Engineer: The target is a cupin type-2 domain-containing protein. Its site is a patch of strands and neighbouring loops, facing a helical minibinder of 69 residues.

The target sequence is: MFIYNKNIELEDLGDGVKRKILAHSDNIMTVEVHFDEGAIGALHSHPHEQITYVLSGEFEFTIGDESRIVKAGDTLYKNPDIVHGCTCLKAGVLLDNFTPMRKDFLS

The starting binder is: MESKRQVAIRVAWRTLQGSSGFDLLLEEGLSEEEARRIIRRLREIKEANPENAQKTRREAVRILLEVFR

The predicted pose of the binder on its target:
Amino acid sequence: MFIYNKNIELEDLGDGVKRKILAHSDNIMTVEVHFDEGAIGALHSHPHEQITYVLSGEFEFTIGDESRIVKAGDTLYKNPDIVHGCTCLKAGVLLDNFTPMRKDFLS
Amino acid sequence: MESKRQVAIRVAWRTLQGSSGFDLLLEEGLSEEEARRIIRRLREIKEANPENAQKTRREAVRILLEVFR
Repeated sequence: MFIYNKNIELEDLGDGVKRKILAHSDNIMTVEVHFDEGAIGALHSHPHEQITYVLSGEFEFTIGDESRIVKAGDTLYKNPDIVHGCTCLKAGVLLDNFTPMRKDFLS
Repeated sequence: MESKRQVAIRVAWRTLQGSSGFDLLLEEGLSEEEARRIIRRLREIKEANPENAQKTRREAVRILLEVFR
């Protein structure tokens, strides 16, 4: 199955954050999250294991009790249930990968 | 080199997390007394807007850019 990014519309989540669900099965989901400068990914947790790749821009991320600046090419590993959030320092895009899929994104 | 806007965004984010940007403010040239005064003001803004993180962020950045001038 081929998934073409140009055929997927951005969902506006408000306050400078937008999302594209690129592909999913019961076991895996890949999502783009687009951030304007200064936009916030609120602190939260979920049972899904998550890998985030920074496609573009620059972010300060908090994962657990650690905070770091990350930029294009950097990868983040987020254990199940770990509290995490971010702010965008330079407008950019995160590629989020979840296992299992985020079923809550589909409703 | 971080820009003044990026430092302001980071201090605002630290405030929203319930921490502070004290070391960031010192690096921008504030005295310890000035930094403590700014942190207190930012916490007051957060507490006045507990359901609106974006309003807190916008107001904090505006204040911090004035301070960094």

How do they meet?

Analyst: All structures and binding outcomes here are computed predictions, not measurements. Binder helix 1 lays I9 and W13 across the strands, while its R10 and R14 form salt bridges with target E60. Helix 4 reaches target D15, G38 and I40. Each design is compared with the baseline, the best binder so far, beginning with this one.

Engineer: Binder I9 rests against target E37, G38, T87 and L89. What does I to L at position 9 do?

Analyst: It is predicted to be neutral, so the baseline stays. L9 keeps target G38 and L89, and binder W13 gains a hydrogen bond to target T62. The exact branching of this hydrophobic side chain seems unimportant.

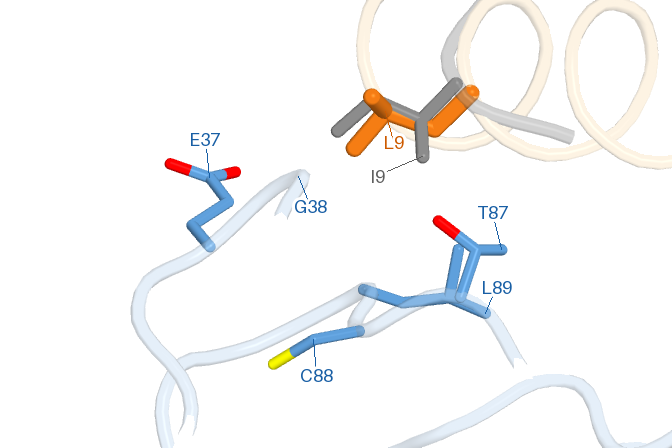
I to L at position 9 near target G38 and L89, with the old side chain gray, the new one orange and target residues blue. In every panel, a dashed line is a polar contact in that particular model; the description keeps to bonds found in a majority of the models.

Engineer: Take E to D at position 2, I to V at position 9 and R to Q at position 10. E2 grazes target I69, I9 covers the patch around target G38, and R10 pairs with target E60 while lying against I69 and L89.

Analyst: The modelled interface deteriorates sharply, with no reliable placement of the binder. Losing arginine's charge and reach may contribute, but the mutations cannot be separated.

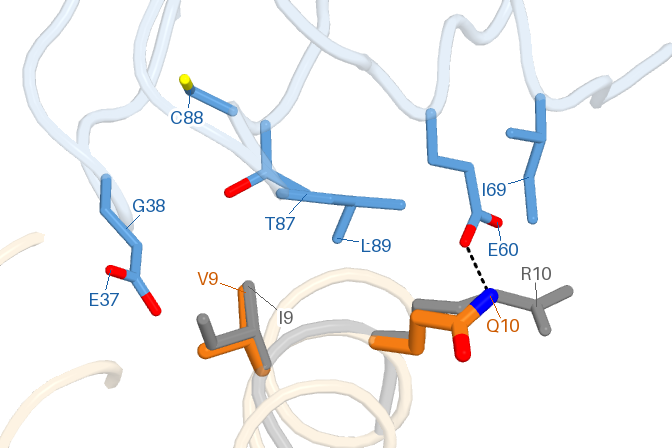
I to V at position 9 and R to Q at position 10, near target E37, E60 and L89.

Engineer: What about Q to Y at position 6, R to F at position 10 and Q to S at position 17? Q6 brushes target L89 and K90, R10 bridges to target E60, and Q17 touches target L43 and hydrogen-bonds to T62.

Analyst: This design is far less likely to bind, by the model. No dependable pose emerges, so contacts cannot show which mutation is responsible.

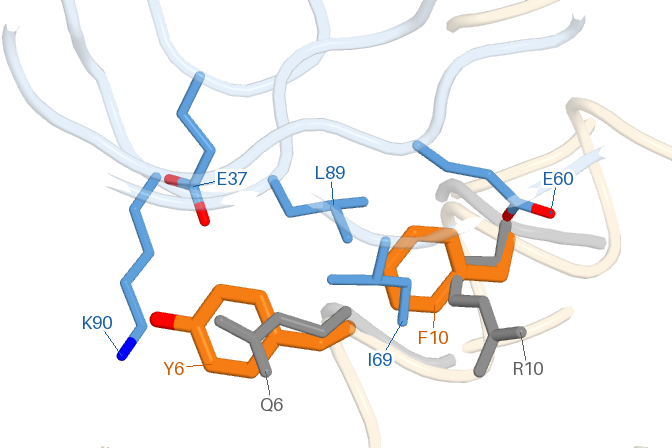
R to F at position 10 and Q to Y at position 6, overlaid on the baseline pose near target E60, L89 and K90.

Engineer: Next come I to N at position 9, R to Q at position 10 and L to I at position 16. I9 and R10 both lean on target L89, while L16 only skims target I40.

Analyst: The combination is predicted to be strongly deleterious, and its pose is uncertain. Polar amides may cover the target's hydrophobic L89 poorly.

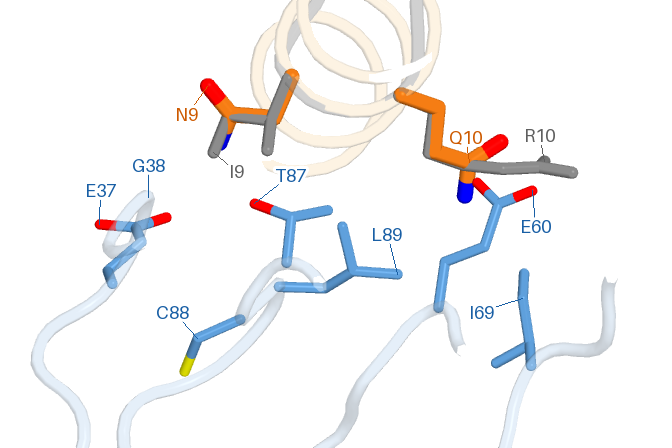
I to N at position 9 and R to Q at position 10, overlaid on the baseline pose near target E60, T87 and L89.

Engineer: And I to F at position 9 alone, where isoleucine meets target E37, G38, T87 and L89?

Analyst: The modelled interface holds about level, and I9 stays. F9 touches target E37 and G38, while binder W13 adds packing and a hydrogen bond with target T62. Position 9 apparently has room for a larger hydrophobic group.

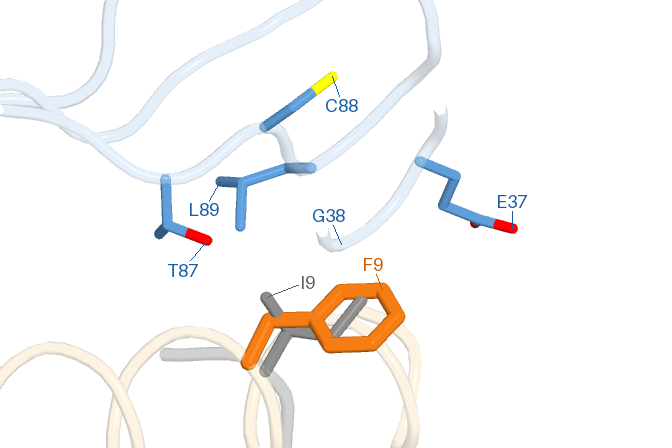
I to F at position 9, beside target E37, G38 and L89.

Engineer: Consider W to F at position 13, R to Q at position 14 and A to R at position 53. W13 spans target I40, L43, E60 and G85 through T87, R14 pairs with target E60, and A53 just reaches target I40.

Analyst: By the model, binding becomes much less likely, and no pose is trustworthy. A smaller ring, a lost charge or added bulk could each be the cause.

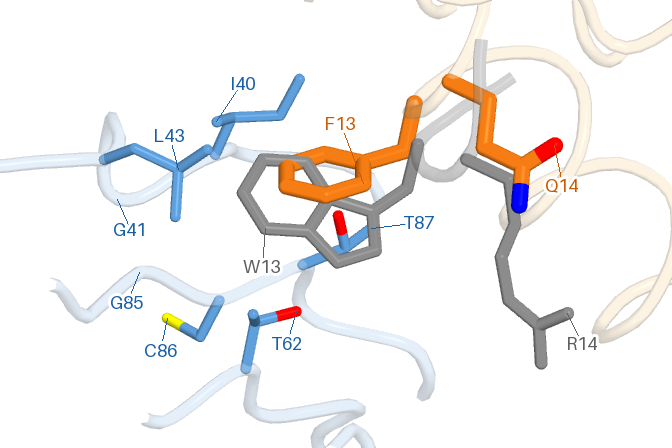
W to F at position 13 and R to Q at position 14, near target I40, L43 and T87.

Engineer: How about R to K at position 5, R to Y at position 10 and W to L at position 13? R5 grazes target E37, R10 contacts target E60, I69 and L89, and W13 covers the middle of the site.

Analyst: The modelled interface deteriorates greatly, leaving no settled pose. Replacing R10 and W13 together plausibly removes too much packing.

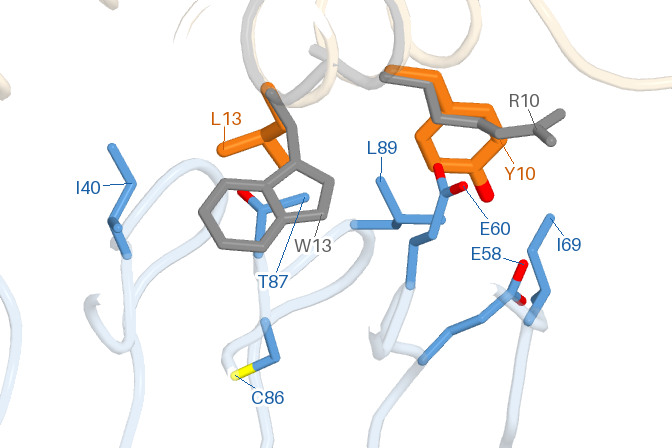
W to L at position 13 and R to Y at position 10, overlaid on the baseline pose near target I40, E60 and I69.

Engineer: Another design has Q to R at position 6, W to Y at position 13 and L to F at position 16. Q6 lightly touches target L89 and K90, W13 lies across the strands, and L16 brushes target I40.

Analyst: It is predicted to be deleterious. R6 forms a salt bridge with target E58, and Y13 hydrogen-bonds to target T62 and the backbone of G85 and C86. However, Y13 misses target L43, F16 has no stable partner, and binder I9 and Q17 lose packing on target T87 and T62 respectively. The new polar bonds may not repay the lost packing.

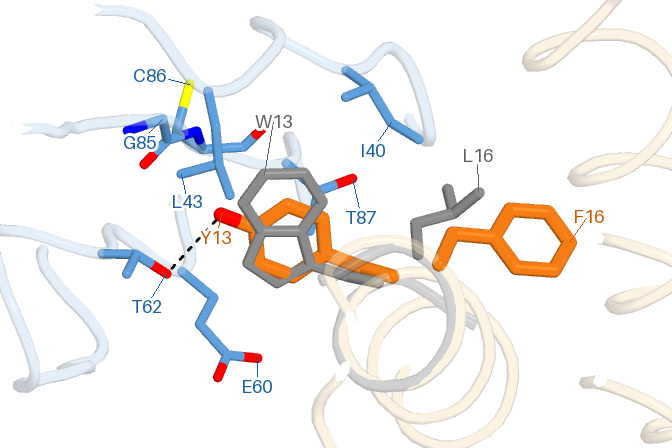
W to Y at position 13 and L to F at position 16, near target I40, T62 and C86.

Engineer: What follows from Q to E at position 6, K to Y at position 46 and R to N at position 57? Q6 skims target L89 and K90, K46 has no lasting contact, and R57 lies against target G38 and I40, hydrogen-bonding to the G38 backbone.

Analyst: The set is predicted to be neutral and is not kept. E6 pairs with target K90 but sits near the like charge of target E58. Y46 stays unengaged, and N57 makes only faint contact. Binder Q54 gains packing and a backbone hydrogen bond at target I40, and binder R58 pairs with target D15. Gains and losses may cancel.

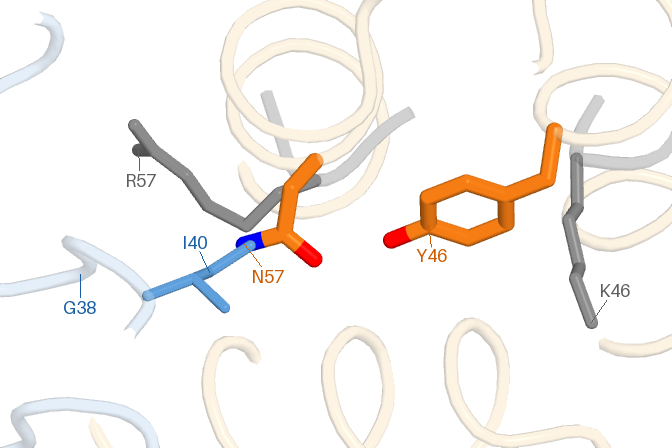
R to N at position 57 and K to Y at position 46, with target G38 and I40.

Engineer: What of R to W at position 10 alone, replacing the arginine that meets target E60, I69 and L89?

Analyst: The binder is far less likely to bind, by the model, and has no reliable pose. A bulky, rigid ring probably fits badly where a flexible chain lay, and it also removes a salt bridge.

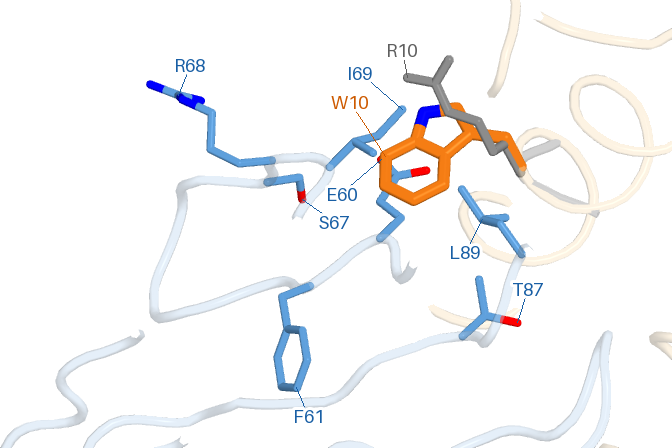
R to W at position 10, overlaid on the baseline pose near target E60, I69 and L89.

Engineer: Now take Q to A at position 17, E to R at position 34 and A to Q at position 53. Q17 contacts target L43 and hydrogen-bonds to T62, E34 has no steady partner, and A53 grazes target I40.

Analyst: The modelled interface improves greatly, and all three mutations enter the baseline. Q53 rests on target A42 and L43 and hydrogen-bonds to the L43 backbone. A17 still touches target T62, which gains packing and a hydrogen bond from binder W13. Binder Q54 adds contact with target I40, while R34 stays free. Glutamine's reach and the room left by alanine may both help, though neither is isolated.

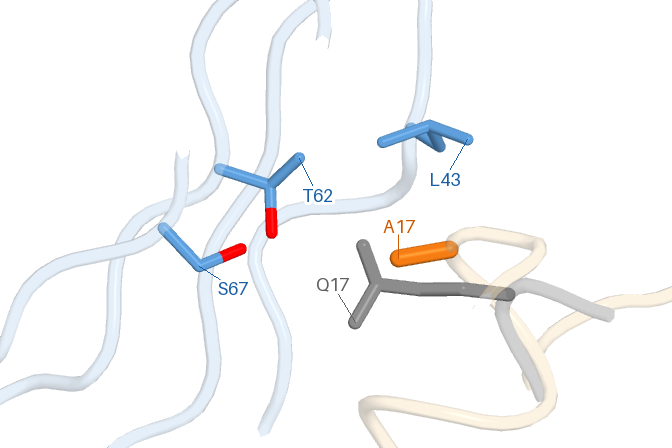
Q to A at position 17, near target L43 and T62.

Engineer: From that baseline come W to I at position 13, Q to V at position 53 and R to N at position 57. The old residues hydrogen-bond to target T62, L43 and G38 respectively, besides packing nearby.

Analyst: These are predicted to be highly deleterious together, with no dependable pose. Isoleucine and valine side chains cannot form hydrogen bonds and cover less surface, which may explain it.

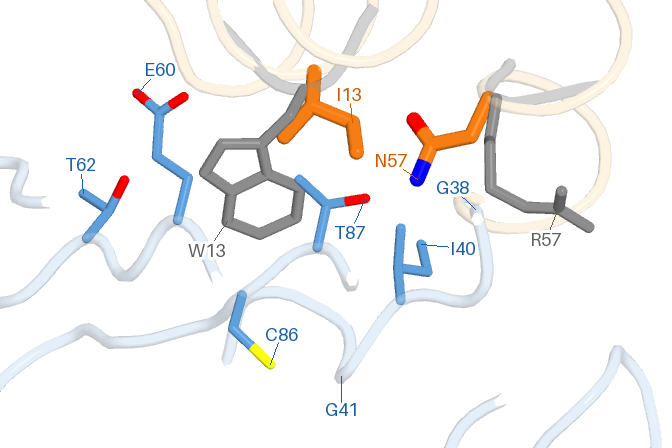
W to I at position 13 and R to N at position 57, overlaid on the baseline pose near target G38, I40 and T62.

Engineer: And W to L at position 13 by itself? The tryptophan touches target I40, L43, E60, T62 and G85 through T87.

Analyst: The modelled interface deteriorates severely. L13 reaches only target G38 and T87. Binder R5 loses a salt bridge to target E37, and binder I9 and R10 lose some packing. The broad indole ring seems to seat the whole helix.

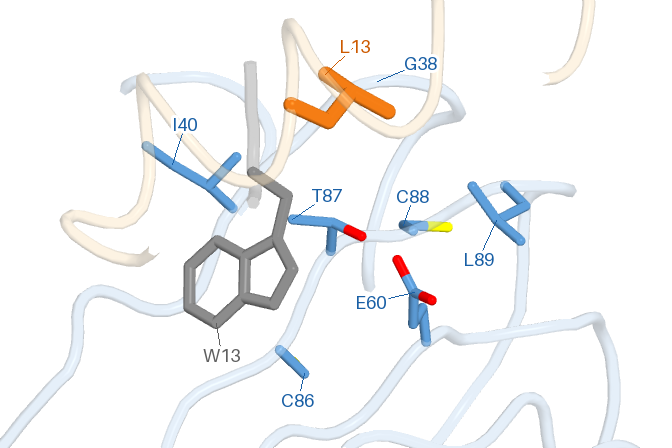
W to L at position 13, among target G38, I40 and T87.

Engineer: What does R to N at position 57 do alone? R57 hydrogen-bonds to the target's G38 backbone and leans on I40.

Analyst: It is predicted to be beneficial, and N57 joins the baseline. The contacts are unchanged, so they do not explain the gain. Perhaps a shorter side chain gives up less freedom to make the same bond.

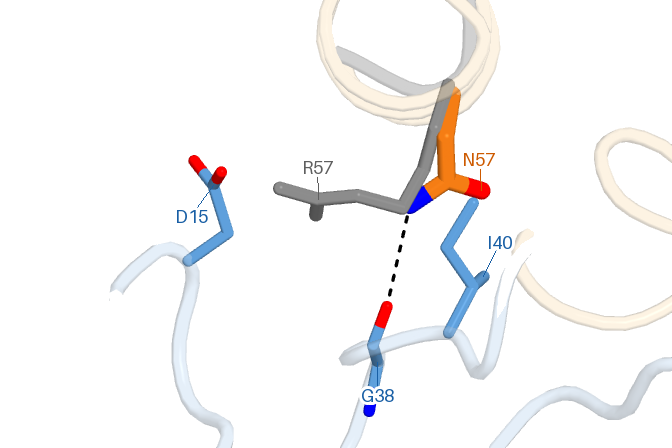
R to N at position 57, near target D15, G38 and I40.

Engineer: Next are R to M at position 10, Q to L at position 54 and R to N at position 58. R10 meets target E60, I69 and L89, Q54 touches target D15 and I40, and R58 now pairs with target D15.

Analyst: This is about as likely to bind, by the model, so the baseline stands. M10 keeps target L89, L54 preserves the old packing, and N58 loses contact. Binder R14 gains packing on target E60, while binder N57 loses its hydrogen bond. The R10 salt bridge appears dispensable here, perhaps because methionine is slender and flexible and R14 still engages that glutamate.

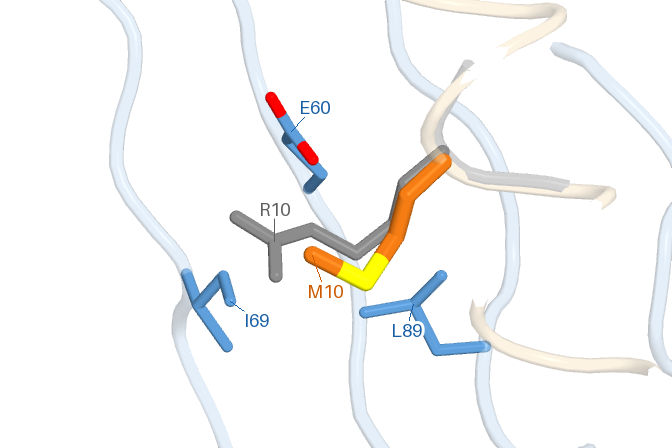
R to M at position 10, near target E60, I69 and L89.

Engineer: How does W to H at position 13 fare, given tryptophan's broad packing and hydrogen bond to target T62?

Analyst: Binding is much less likely, by the model. H13 keeps that bond and touches target E60, C86 and T87, but misses I40 and L43. Binder Q6 and I9 also lose contacts. The hydrogen bond seems insufficient without the larger ring.

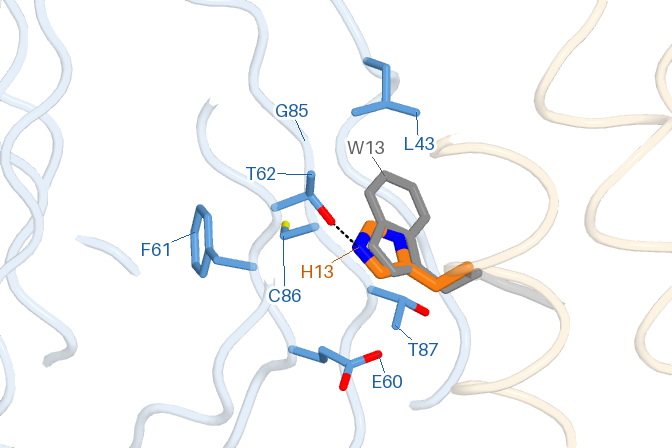
W to H at position 13, among target L43, E60, T62 and C86.

Engineer: What about R to E at position 34, restoring the original residue where arginine has no stable target contact?

Analyst: The reversal is predicted to be neutral, and R34 stays. E34 finds no partner either, suggesting that the earlier gain comes from position 17, position 53 or both.

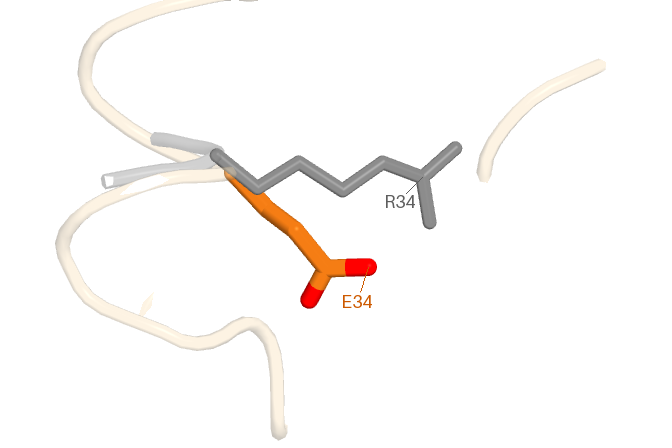
R to E at position 34, with no target residue close enough to draw.

Engineer: And R to Y at position 58, where arginine forms a salt bridge with target D15?

Analyst: The modelled interface fares about the same, so R58 remains. Y58 makes no lasting contact, which implies that this bridge to a target loop contributes little.

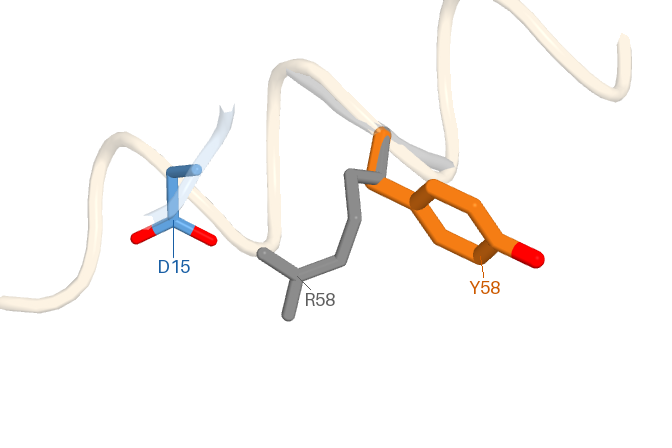
R to Y at position 58, near target D15.

Engineer: Consider Q to M at position 6, L to M at position 16 and Q to N at position 53. Q6 hydrogen-bonds to the target's L89 backbone, L16 brushes target I40 and L43, and Q53 rests on target A42 and L43, bonding to the latter's backbone.

Analyst: The modelled interface deteriorates, and the baseline is retained. M6 trades its hydrogen bond for packing on target L89, M16 grazes target L43, and N53 only skims target I40 and A42. Binder Q54 gains a bond to the target's I40 backbone, but binder A17 leaves target T62. Asparagine may be too short to hold the loop, although the other mutations could share the blame.

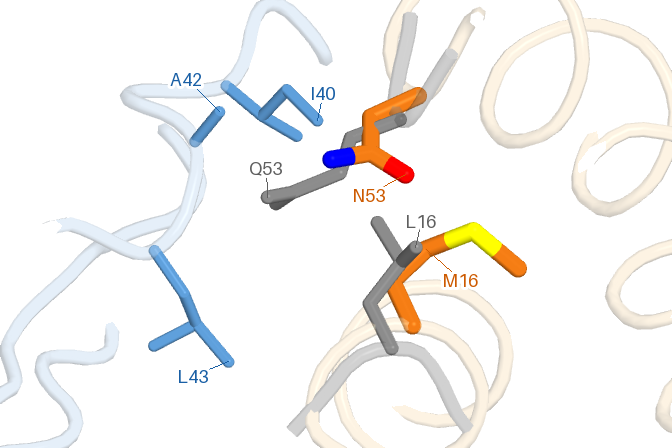
Q to N at position 53 and L to M at position 16, near target I40, A42 and L43.

Engineer: Which design is best overall?

Analyst: It carries Q to A at position 17, E to R at position 34, A to Q at position 53 and R to N at position 57. By the model, it is far more likely to bind than the starting binder, and its interface is confidently predicted.

Its sequence is: MESKRQVAIRVAWRTLAGSSGFDLLLEEGLSEERARRIIRRLREIKEANPENQQKTNREAVRILLEVFR

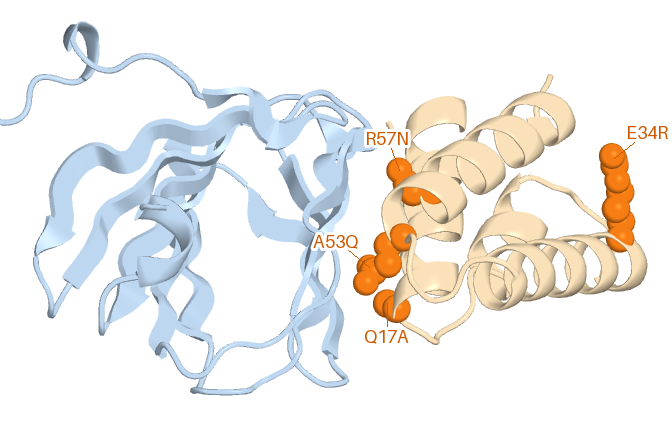
The final complex, with the target pale blue, the binder pale orange and side chains that differ from the start as orange spheres.

Engineer: What does this target want from a binder?

Analyst: The predictions favor tryptophan at binder position 13, spreading across the strands to target I40 and L43 and hydrogen-bonding to T62. Beside it, position 9 suits a hydrophobic residue, with isoleucine, leucine and phenylalanine about equal. Position 10 appears to want a long, flexible chain against target L89, and R14 supplies a positive partner for target E60.

On helix 4, they favor amides that reach the target backbone: N57 at target G38, and Q53 at target L43, the latter in company with a small A17 on helix 1. Binder positions 34 and 58 seem tolerant.

They argue against shrinking W13 or putting an aromatic ring at position 10, and less certainly against glutamine at position 10 or shortening Q53. Extra salt bridges and hydrogen bonds appear to be poor substitutes for the central packing.